Engineer: The target is a helix-turn-helix domain protein from Actinomycetes, possibly a single domain of it, and the binder is an 83-residue minibinder.

The target sequence is: MTTASAGGGPTVRRIMLGSQLRRLREDKGVSREDAGYHIRGSESKISRLELGRVSFKERDVEDLLTLYGVTEEAERAPFMALVREANQQGWWQSFSEVLPNWFQPYIGLEESASLIRTYELQFIPGLLQTEEYARAIIAQGNRGVSKEIIEARVNVRMNRQKVLSRENAPRLWVVIDEAALRRPIGGVKTMKAQIEHLIDLMSTPTLTLQVMPFDFGGHAAEGGAFSILRFPEPDIPDVVYIEVLGGANYLDKREEVDRYMEAMDRLAVDSTTPARTADVLKKIAGQL

The starting binder is: MSELLRSLTPKALRFMVRFFERIARRYGGTDIDTDDVLYVYGEVSDDPDENLWEQLDDEDLEQVRRVMYAILDLVREINRLRR

Computed backbone of the complex, before any changes:
């Protein structure tokens, strides 16, 4: 066990612990239904716990370890230390009442990643948004929500962007579909300012930005937008994050991740070269 | 792979030679991942001194992309086997 590989925040710890518990259950031949019953829960509770989507109760983890045959204190202690680390709070917890439960794990992964690769087709990626663009998207998607909640969600989105300016900022590699650039969310003035902001950000050493142009035709990302997150810890798997209506999927199985990595690699080959991206952005902005 | 390389147009081949020269120079004897490959691909594509990218027509570019897909597939598989 390497405590030095634990440089990630609480969310990475939850993913690690969930993955380790899943492995123990599968090795022991215990179904999710039986594990759920053992801790007074459901199959669904076990599924969310193993994916790192919920916090861990120490008693539940102790009971699961016993069920899976991990009874010696030397074997249990690393798991229980990981539970306590996984339960620590991140800065976004003060916003937990305004954020969907499915989104909060993503913020923690984003904070811990060393590499983030993203393809977007409907919206400018949140880490690259101006405040005015972010407000327009958030307000559009949340009709009937109070102005205070909208501003809190905008504050979260702007706060997330601090990850890009810190000393150990992740490498961020973004492919934006031309469709996202031509939809003037917030109006033409807001969209032009958003595109100018993208051009300004291209001077950021850790950012690579490309455009998937309409005239390329069919491309590798037929299933829509996704992100791939890689972590500095070598024993933490890459995670694919996919938003769906009302939720998100976090994929960490090697075969699934490999399919998305292949798609992302092809998008990077097929899109505008990084040096030519600024000219494409200027042209699109001029045509709005 | 060898069939792909033998079928390249002269311009596509020149691009790929420059790509391999840069890969060898930067990463000879070290492990690489697909993002490293893609960074070099971008550097060769954007090199103003040789202007190779602007010389590629659509057929040339399609050939370059096919070779790049194959290289990326190989790198992903090698890295999977090391893990």
């Amino acid at each position: 066990m390497t405590t030095a590989s634990a440089g990630g925040g609480p969310t990475v710890r939850r993913i690690m612990l969930g993955s380790q518990l899943r492995r123990l259950r599968e090795d022991k031949g215990v179904s999710r239904e039986d594990a759920g019953y053992h801790i007074r829960g459901s199959e669904s509770k076990i599924s969310r716990l193993e994916l790192g989507r919920v916090s861990f109760k120490e008693r539940d983890v102790e009971d699961l370890l016993t069920l899976y045959g991990v009874t010696e204190e030397a074997e249990r202690a690393p798991f229980m230390a990981l539970v306590r680390e996984a339960n620590q709070q991140g800065w976004w917890q003060s916003f937990s009442e305004v954020l969907p439960n499915w989104f909060q794990p993503y913020i923690g992964l984003e904070e811990s990643a060393s590499l983030i690769r993203t393809y977007e087709l409907q919206f400018i990626p949140g880490l690259l948004q101006t405040e005015e663009y972010a407000r327009a998207i958030i307000a559009q998607g949340n009709r009937g929500v109070s102005k205070e909640i909208i501003e809190a969600r905008v504050n979260v989105r702007m706060n997330r962007q601090k990850v890009l300016s810190r000393e150990n900022a992740p490498r961020l590699w973004v492919v934006i579909d031309e469709a996202a650039l031509r939809r003037p969310i917030g109006g033409v003035k807001t969209m032009k300012a958003q595109i100018e902001h993208l051009i300004d950000l291209m001077s950021t050493p850790t950012l690579t930005l490309q455009v998937m142009p309409f005239d390329f035709g069919g491309h590798a990302a037929e299933g829509g937008a996704f992100s791939i997150l890689r972590f500095p810890e070598p024993d933490i798997p890459d995670v694919v994050y996919i938003e769906v209506l009302g939720g998100a999927n976090y994929l960490d199985k090697r075969e699934e991740v490999d399919r998305y990595m292949e798609a992302m690699d092809r998008l990077a080959v097929d899109s505008t070269t990084p040096a030519r991206t600024a000219d494409v952005l200027k042209k699109i902005a001029g045509q709005l | 792979m060898s069939e792909l390389l033998r079928s390249l147009t002269p311009k596509a081949l020149r691009f790929m030679v420059r790509f391999f020269e840069r890969i060898a120079r930067r990463y000879g004897g070290t492990d690489i991942d697909t993002d490293d490959v893609l960074y070099v691909y971008g550097e060769v594509s954007d090199d103003p001194d040789e202007n190779l990218w602007e010389q590629l027509d659509d057929e040339d570019l399609e050939q370059v992309r096919r070779v790049m897909y194959a290289i990326l597939d190989l790198v992903r598989e090698i890295n999977r086997l090391r893990r």

Where does the binder sit?

Analyst: Mostly on a helical stretch of the target from Arg254 to Arg276, where acidic residues surround nonpolar Ala268 and Val269. Nearby target strands contribute Leu115, Trp173, Arg117, Arg171 and Arg230. The binder mainly uses its third and fourth helices and adjoining loops. All structures and outcomes here come from computation, not experiment.

Engineer: Each round is compared with the parent, the best design so far. What does the binder swap Tyr39→Ile do?

Analyst: Tyr39, in helix 3, only grazes target Trp173. Predicted binding is essentially unchanged, so the parent stays. Ile39 rests against Trp173, while binder Asp35 gains a salt bridge to target Arg117 but approaches the like-charged target Asp265. These effects may be small or may cancel.

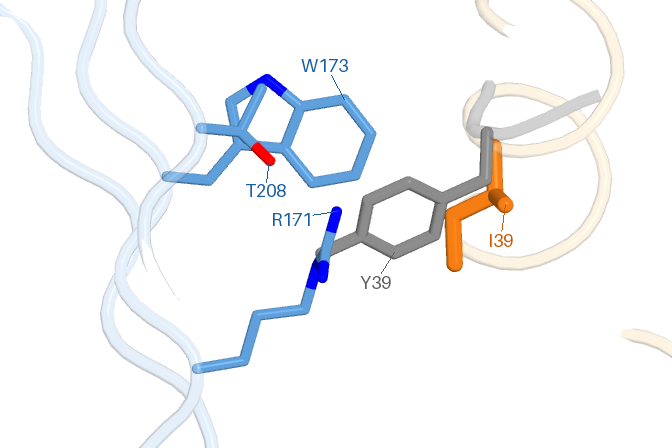
Tyr39→Ile, with the old side chain gray, the new one orange, and target Arg171, Trp173 and Thr208 blue. Throughout, dashed lines are the polar contacts of just the one model drawn; the text goes by what most predictions agree on, which may be fewer bonds.

Engineer: What about Arg76→Tyr in helix 4?

Analyst: Arg76 lies against target Met261 and Glu262 and forms a salt bridge with Asp265. The modelled interface deteriorates, and the swap is dropped. Tyr76 instead touches and hydrogen-bonds to target Asp258, and binder Arg65 loses its salt bridge to target Asp270. This acidic surface probably suits a positive side chain better than a neutral ring.

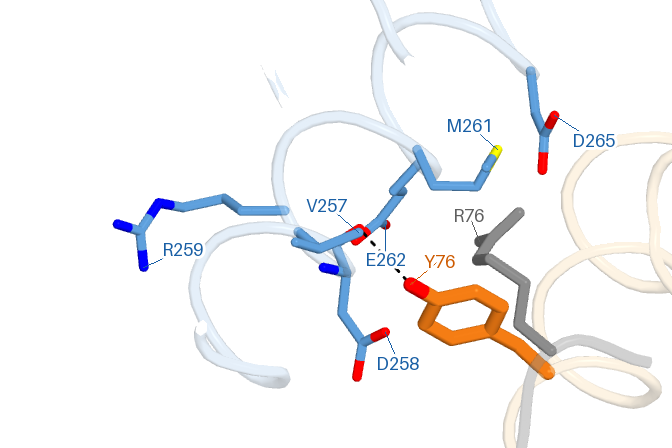
Arg76→Tyr beside target Asp258, Met261, Glu262 and Asp265.

Engineer: And Glu54→Ala, in a binder loop?

Analyst: Glu54 forms a salt bridge with target Arg276. The swap is predicted to impair binding and is not kept. Ala54 makes no lasting target contact, and binder Thr34 loses its hydrogen bond to target Asp265. The charge pair plausibly helps seat the binder as a whole.

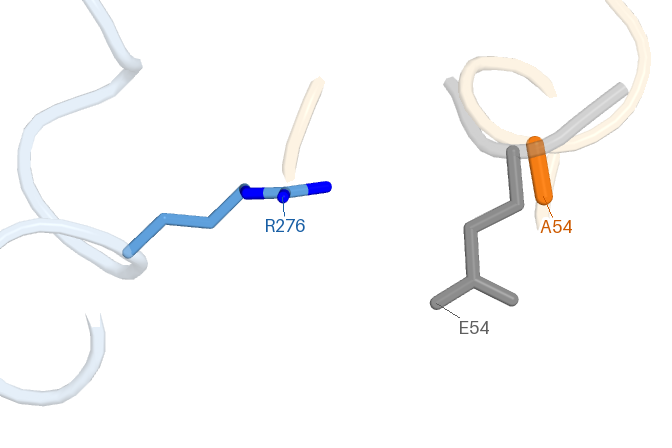
Glu54→Ala beside target Arg276.

Engineer: How do Tyr41→Arg and Glu54→Asp fare together?

Analyst: Tyr41, in helix 3, touches target Val269 and hydrogen-bonds to its backbone, while Glu54 pairs with target Arg276. Predicted binding is greatly reduced, so neither is adopted. Arg41 retains the tyrosine's contacts, but Asp54 hardly reaches Arg276, and binder Asp46 loses its hydrogen bonds to target Thr273 and Ala275. That end of the interface seems to loosen, though neither swap can be singled out.

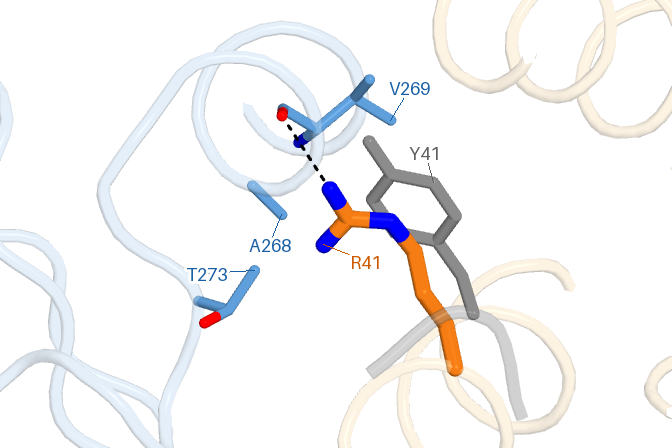
Tyr41→Arg beside target Ala268, Val269 and Thr273.

Engineer: What happens with Leu38→Lys?

Analyst: Leu38, in helix 3, nestles against target Trp173, Asp265 and Ala268. The swap is predicted to be harmful, and leucine stays. Lys38 keeps those contacts and adds a salt bridge to Asp265, but sits near positive target Arg117. Repulsion and the cost of partly burying a charge probably outweigh the new pairing.

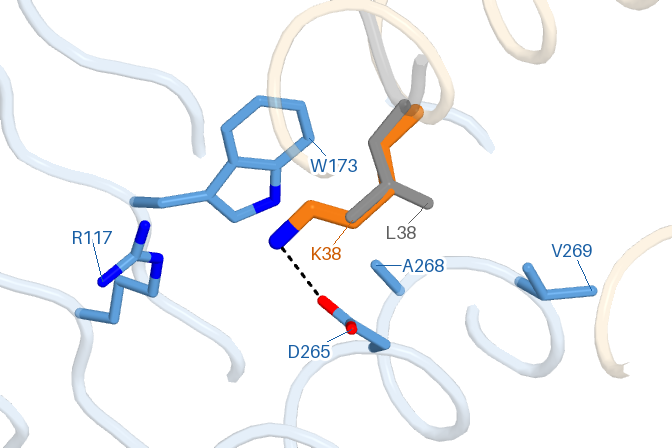
Leu38→Lys among target Arg117, Trp173, Asp265 and Ala268.

Engineer: And Leu38→Arg with Tyr39→Phe?

Analyst: Leu38 sits against target Trp173, Asp265 and Ala268, and Tyr39 brushes Trp173. The modelled interface deteriorates sharply, so the parent stands. Arg38 touches Trp173 and Ala268 but not Asp265, and Phe39 has no stable target contact. A charge at position 38 is again a plausible cause, although this round does not separate the swaps.

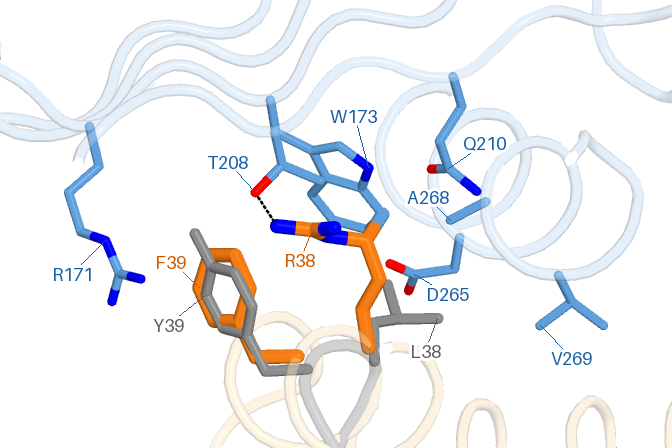
Leu38→Arg and Tyr39→Phe near target Arg171, Trp173, Asp265 and Ala268.

Engineer: What does Tyr39→Leu do?

Analyst: The tyrosine has only its glancing contact with target Trp173. Replacing it is predicted to be harmless but no real gain, and the parent is retained. Leu39 and binder Asp35 both settle against Trp173, while binder Arg65 loses a hydrogen bond to the backbone of target Asp270. As with isoleucine, more nonpolar contact here appears to add little.

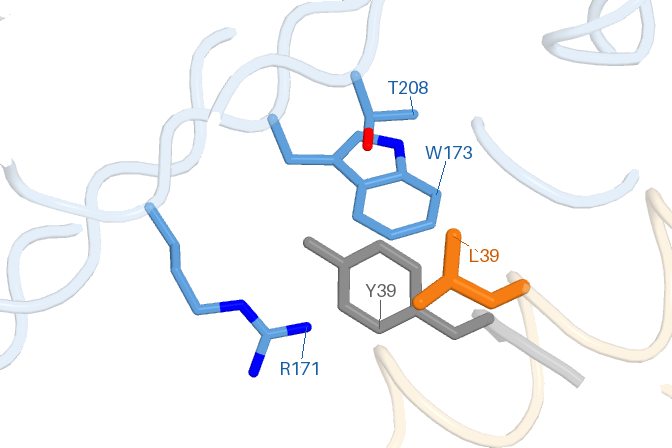
Tyr39→Leu beside target Arg171, Trp173 and Thr208.

Engineer: How about Asp35→Glu in helix 3?

Analyst: Asp35 touches target Leu115 and forms a salt bridge with Arg171. Predicted binding is improved, and this design becomes the parent. Glu35 lies against target Leu115, Arg117 and Trp173, trading the Arg171 bridge for bridges to Arg117 and Arg230. The extra methylene probably gives it better reach into this basic patch, enough to offset its closeness to acidic target Asp265.

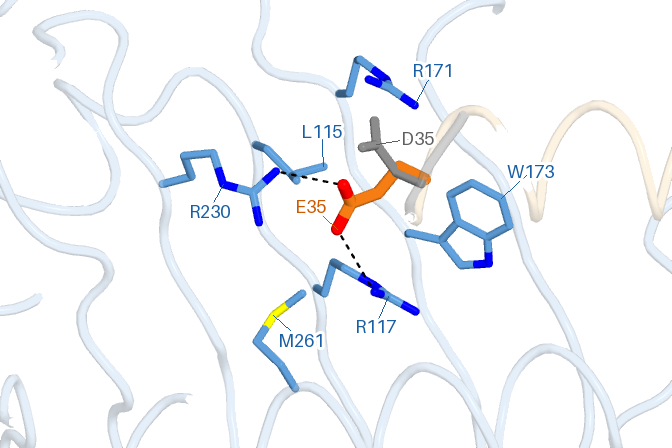
Asp35→Glu among target Leu115, Arg117, Arg171, Trp173 and Arg230.

Engineer: What follows from Asp46→Asn with Met68→Phe?

Analyst: Asp46, in helix 3, hydrogen-bonds to target Thr273 and the Ala275 backbone, and pairs with Arg276. Met68, in helix 4, touches target Val269. The pair is predicted to impair binding severely and is discarded. Asn46 still touches Ala275 but loses those polar interactions. Phe68 contacts Val269, while binder Tyr41 no longer rests on it. The lost charge, the bulkier ring or both could be responsible.

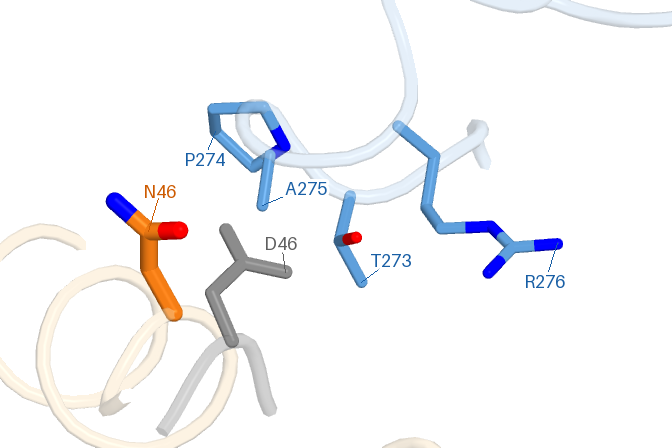
Asp46→Asn beside target Thr273, Pro274, Ala275 and Arg276.

Engineer: And Leu38→Asp?

Analyst: Leu38 still contacts target Trp173, Asp265 and Ala268. Predicted binding is greatly reduced, so leucine remains. Asp38 keeps those neighbours and bridges to target Arg117, but puts its negative charge near Asp265. Binder Glu35 also loses its hold on Arg117 and Trp173. With Arg117 and Asp265 both nearby, either charge at position 38 probably meets some repulsion.

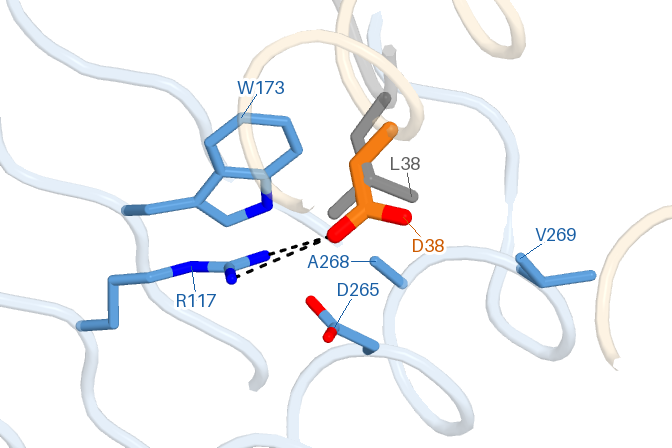
Leu38→Asp among target Arg117, Trp173, Asp265 and Ala268.

Engineer: What about Ser45→Ala with Glu54→Asp?

Analyst: Ser45, in helix 3, touches target Thr273, and its backbone hydrogen-bonds to target Arg276, the partner of Glu54. The modelled interface improves, and both swaps enter the parent. Ala45 keeps the serine's contacts, and Asp54 holds the salt bridge, which it did not alongside Arg41. The contacts do not explain the gain. Alanine's preference for helices might contribute, but neither swap is tested alone.

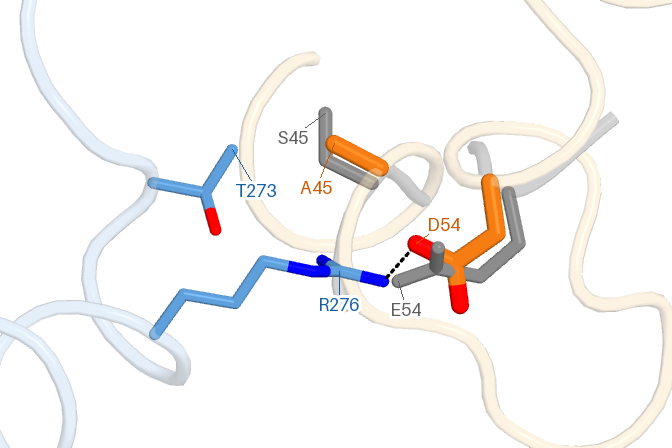
Ser45→Ala and Glu54→Asp beside target Thr273 and Arg276.

Engineer: How do Leu38→Asp and Met68→Lys fare together?

Analyst: Leu38 lies against target Trp173, Asp265 and Ala268, and Met68 against Val269. The combination is predicted to be very harmful and is not kept. The binder cannot be placed reliably, so its new contacts are unknown. Charging these nonpolar positions is the likely problem. Asp38 alone is strongly unfavorable in the previous parent, which leaves the role of Lys68 open.

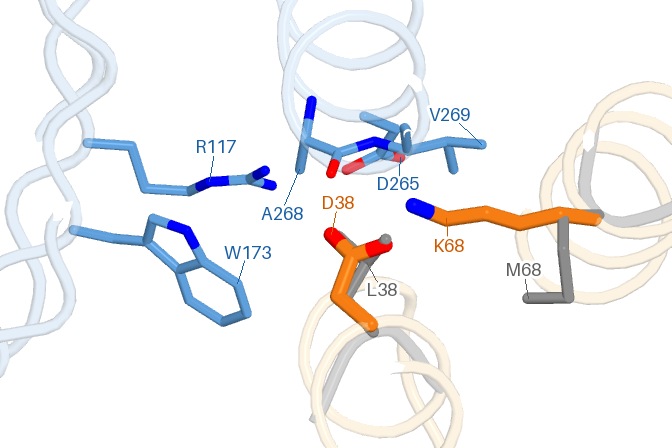
Leu38→Asp and Met68→Lys, laid onto the earlier design's pose, near target Arg117, Trp173, Asp265 and Val269.

Engineer: And Tyr39→Asp with Gly42→His, both in helix 3?

Analyst: In this parent, Tyr39 rests on target Trp173, and Gly42 scarcely meets target Pro274. The pair is predicted to improve binding and is carried forward. Asp39 forms a salt bridge with target Arg171. His42 hydrogen-bonds to target Gln210 and the Ala268 backbone and lies against Thr273 and Pro274, while binder Ala45 loses contact with Thr273. Histidine seems to fill empty space, and aspartate to recover the arginine that position 35 gave up, but their separate contributions are unknown.

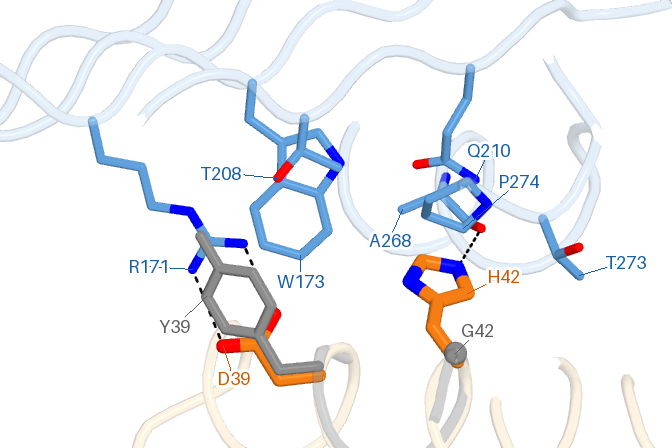
Gly42→His and Tyr39→Asp among target Arg171, Trp173, Gln210, Ala268, Thr273 and Pro274.

Engineer: What do Glu35→Met and Leu38→Lys do?

Analyst: Glu35 touches target Leu115 and Trp173 and pairs with Arg117 and Arg230, while Leu38 contacts Trp173, Asp265 and Ala268. Predicted binding is reduced, and the parent stays. Met35 lies against target Leu115, Arg171 and Trp173 without salt bridges. Lys38 again pairs with Asp265 close to Arg117, and binder Thr34 lets go of Asp265. Lys38 alone is unfavorable in the starting design, so the cost of Met35 is uncertain.

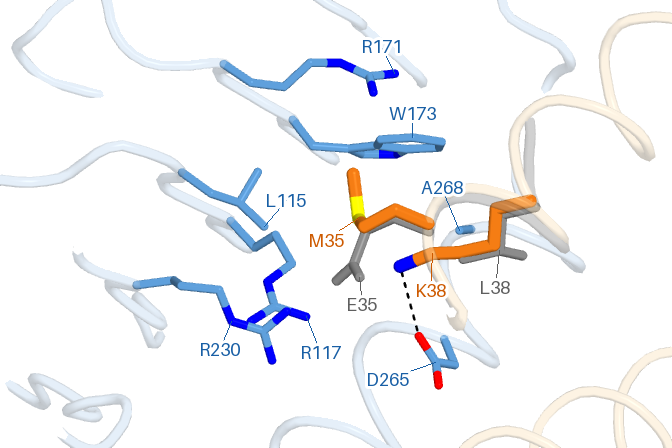
Glu35→Met and Leu38→Lys among target Leu115, Arg117, Trp173, Arg230 and Asp265.

Engineer: How about Asp36→Gln with Ile71→Val?

Analyst: Neither Asp36 in helix 3 nor Ile71 in helix 4 has a persistent target contact. Predicted binding is about the same, and the swaps are not adopted. Gln36 and Val71 do not engage the target either, which probably explains the tolerance.

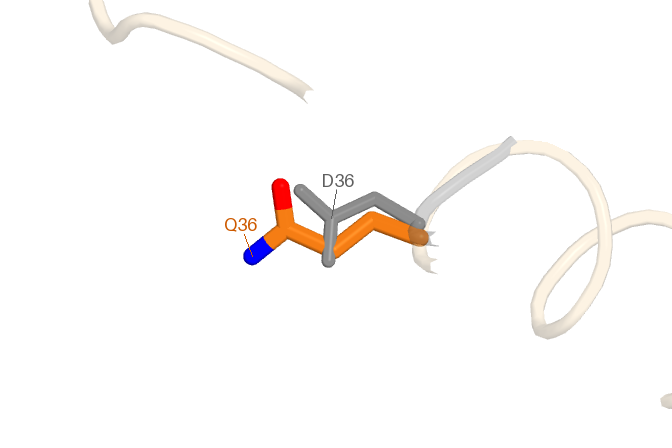
Asp36→Gln, with no target residue close enough to be drawn.

Engineer: Which design is best overall?

Analyst: The one carrying Asp35→Glu, Tyr39→Asp, Gly42→His, Ser45→Ala and Glu54→Asp. Its predicted binding is greatly improved over the start, and its interface is modelled with confidence.

Its sequence is: MSELLRSLTPKALRFMVRFFERIARRYGGTDIDTEDVLDVYHEVADDPDENLWDQLDDEDLEQVRRVMYAILDLVREINRLRR

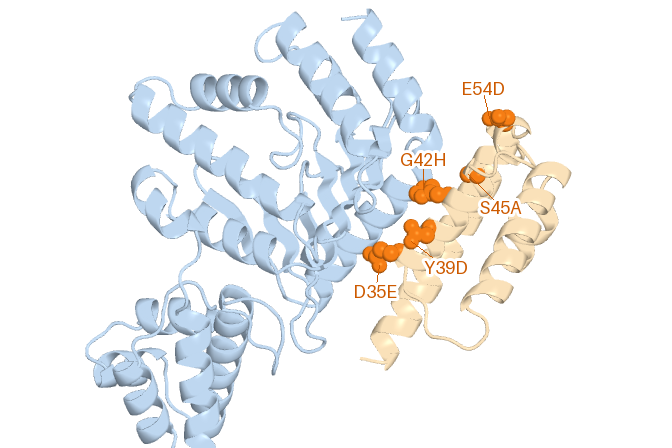
The final complex, with the target pale blue, the binder pale orange, and side chains that differ from the start as orange spheres.

Engineer: What does this target want from a binder?

Analyst: The predictions favor a nonpolar centre flanked by matched charges. At the centre, binder Leu38 meets target Trp173 and Ala268, while binder Tyr41, Met68 and Tyr69 gather around target Val269.

Toward the target's strand arginines, they favor glutamate over aspartate at binder position 35. They also favor Asp39 together with His42, whose ring both fills space and hydrogen-bonds. Around target Arg276, the preferred design has acidic Asp46 and Asp54, along with Ala45. On helix 4, binder Arg65, Arg76 and Arg80 pair with target Asp270, Asp265 and Asp258 respectively, though of these arginines only Arg76 is varied.

The predictions argue against either charge at position 38, removing the acid at 54, and tyrosine in place of Arg76. Arg41, Asn46, and Phe68 or Lys68 deserve caution, but appear only in combinations. Above all, a new salt bridge is not predicted to pay when it replaces a well-fitted nonpolar side chain and leaves a like charge next door.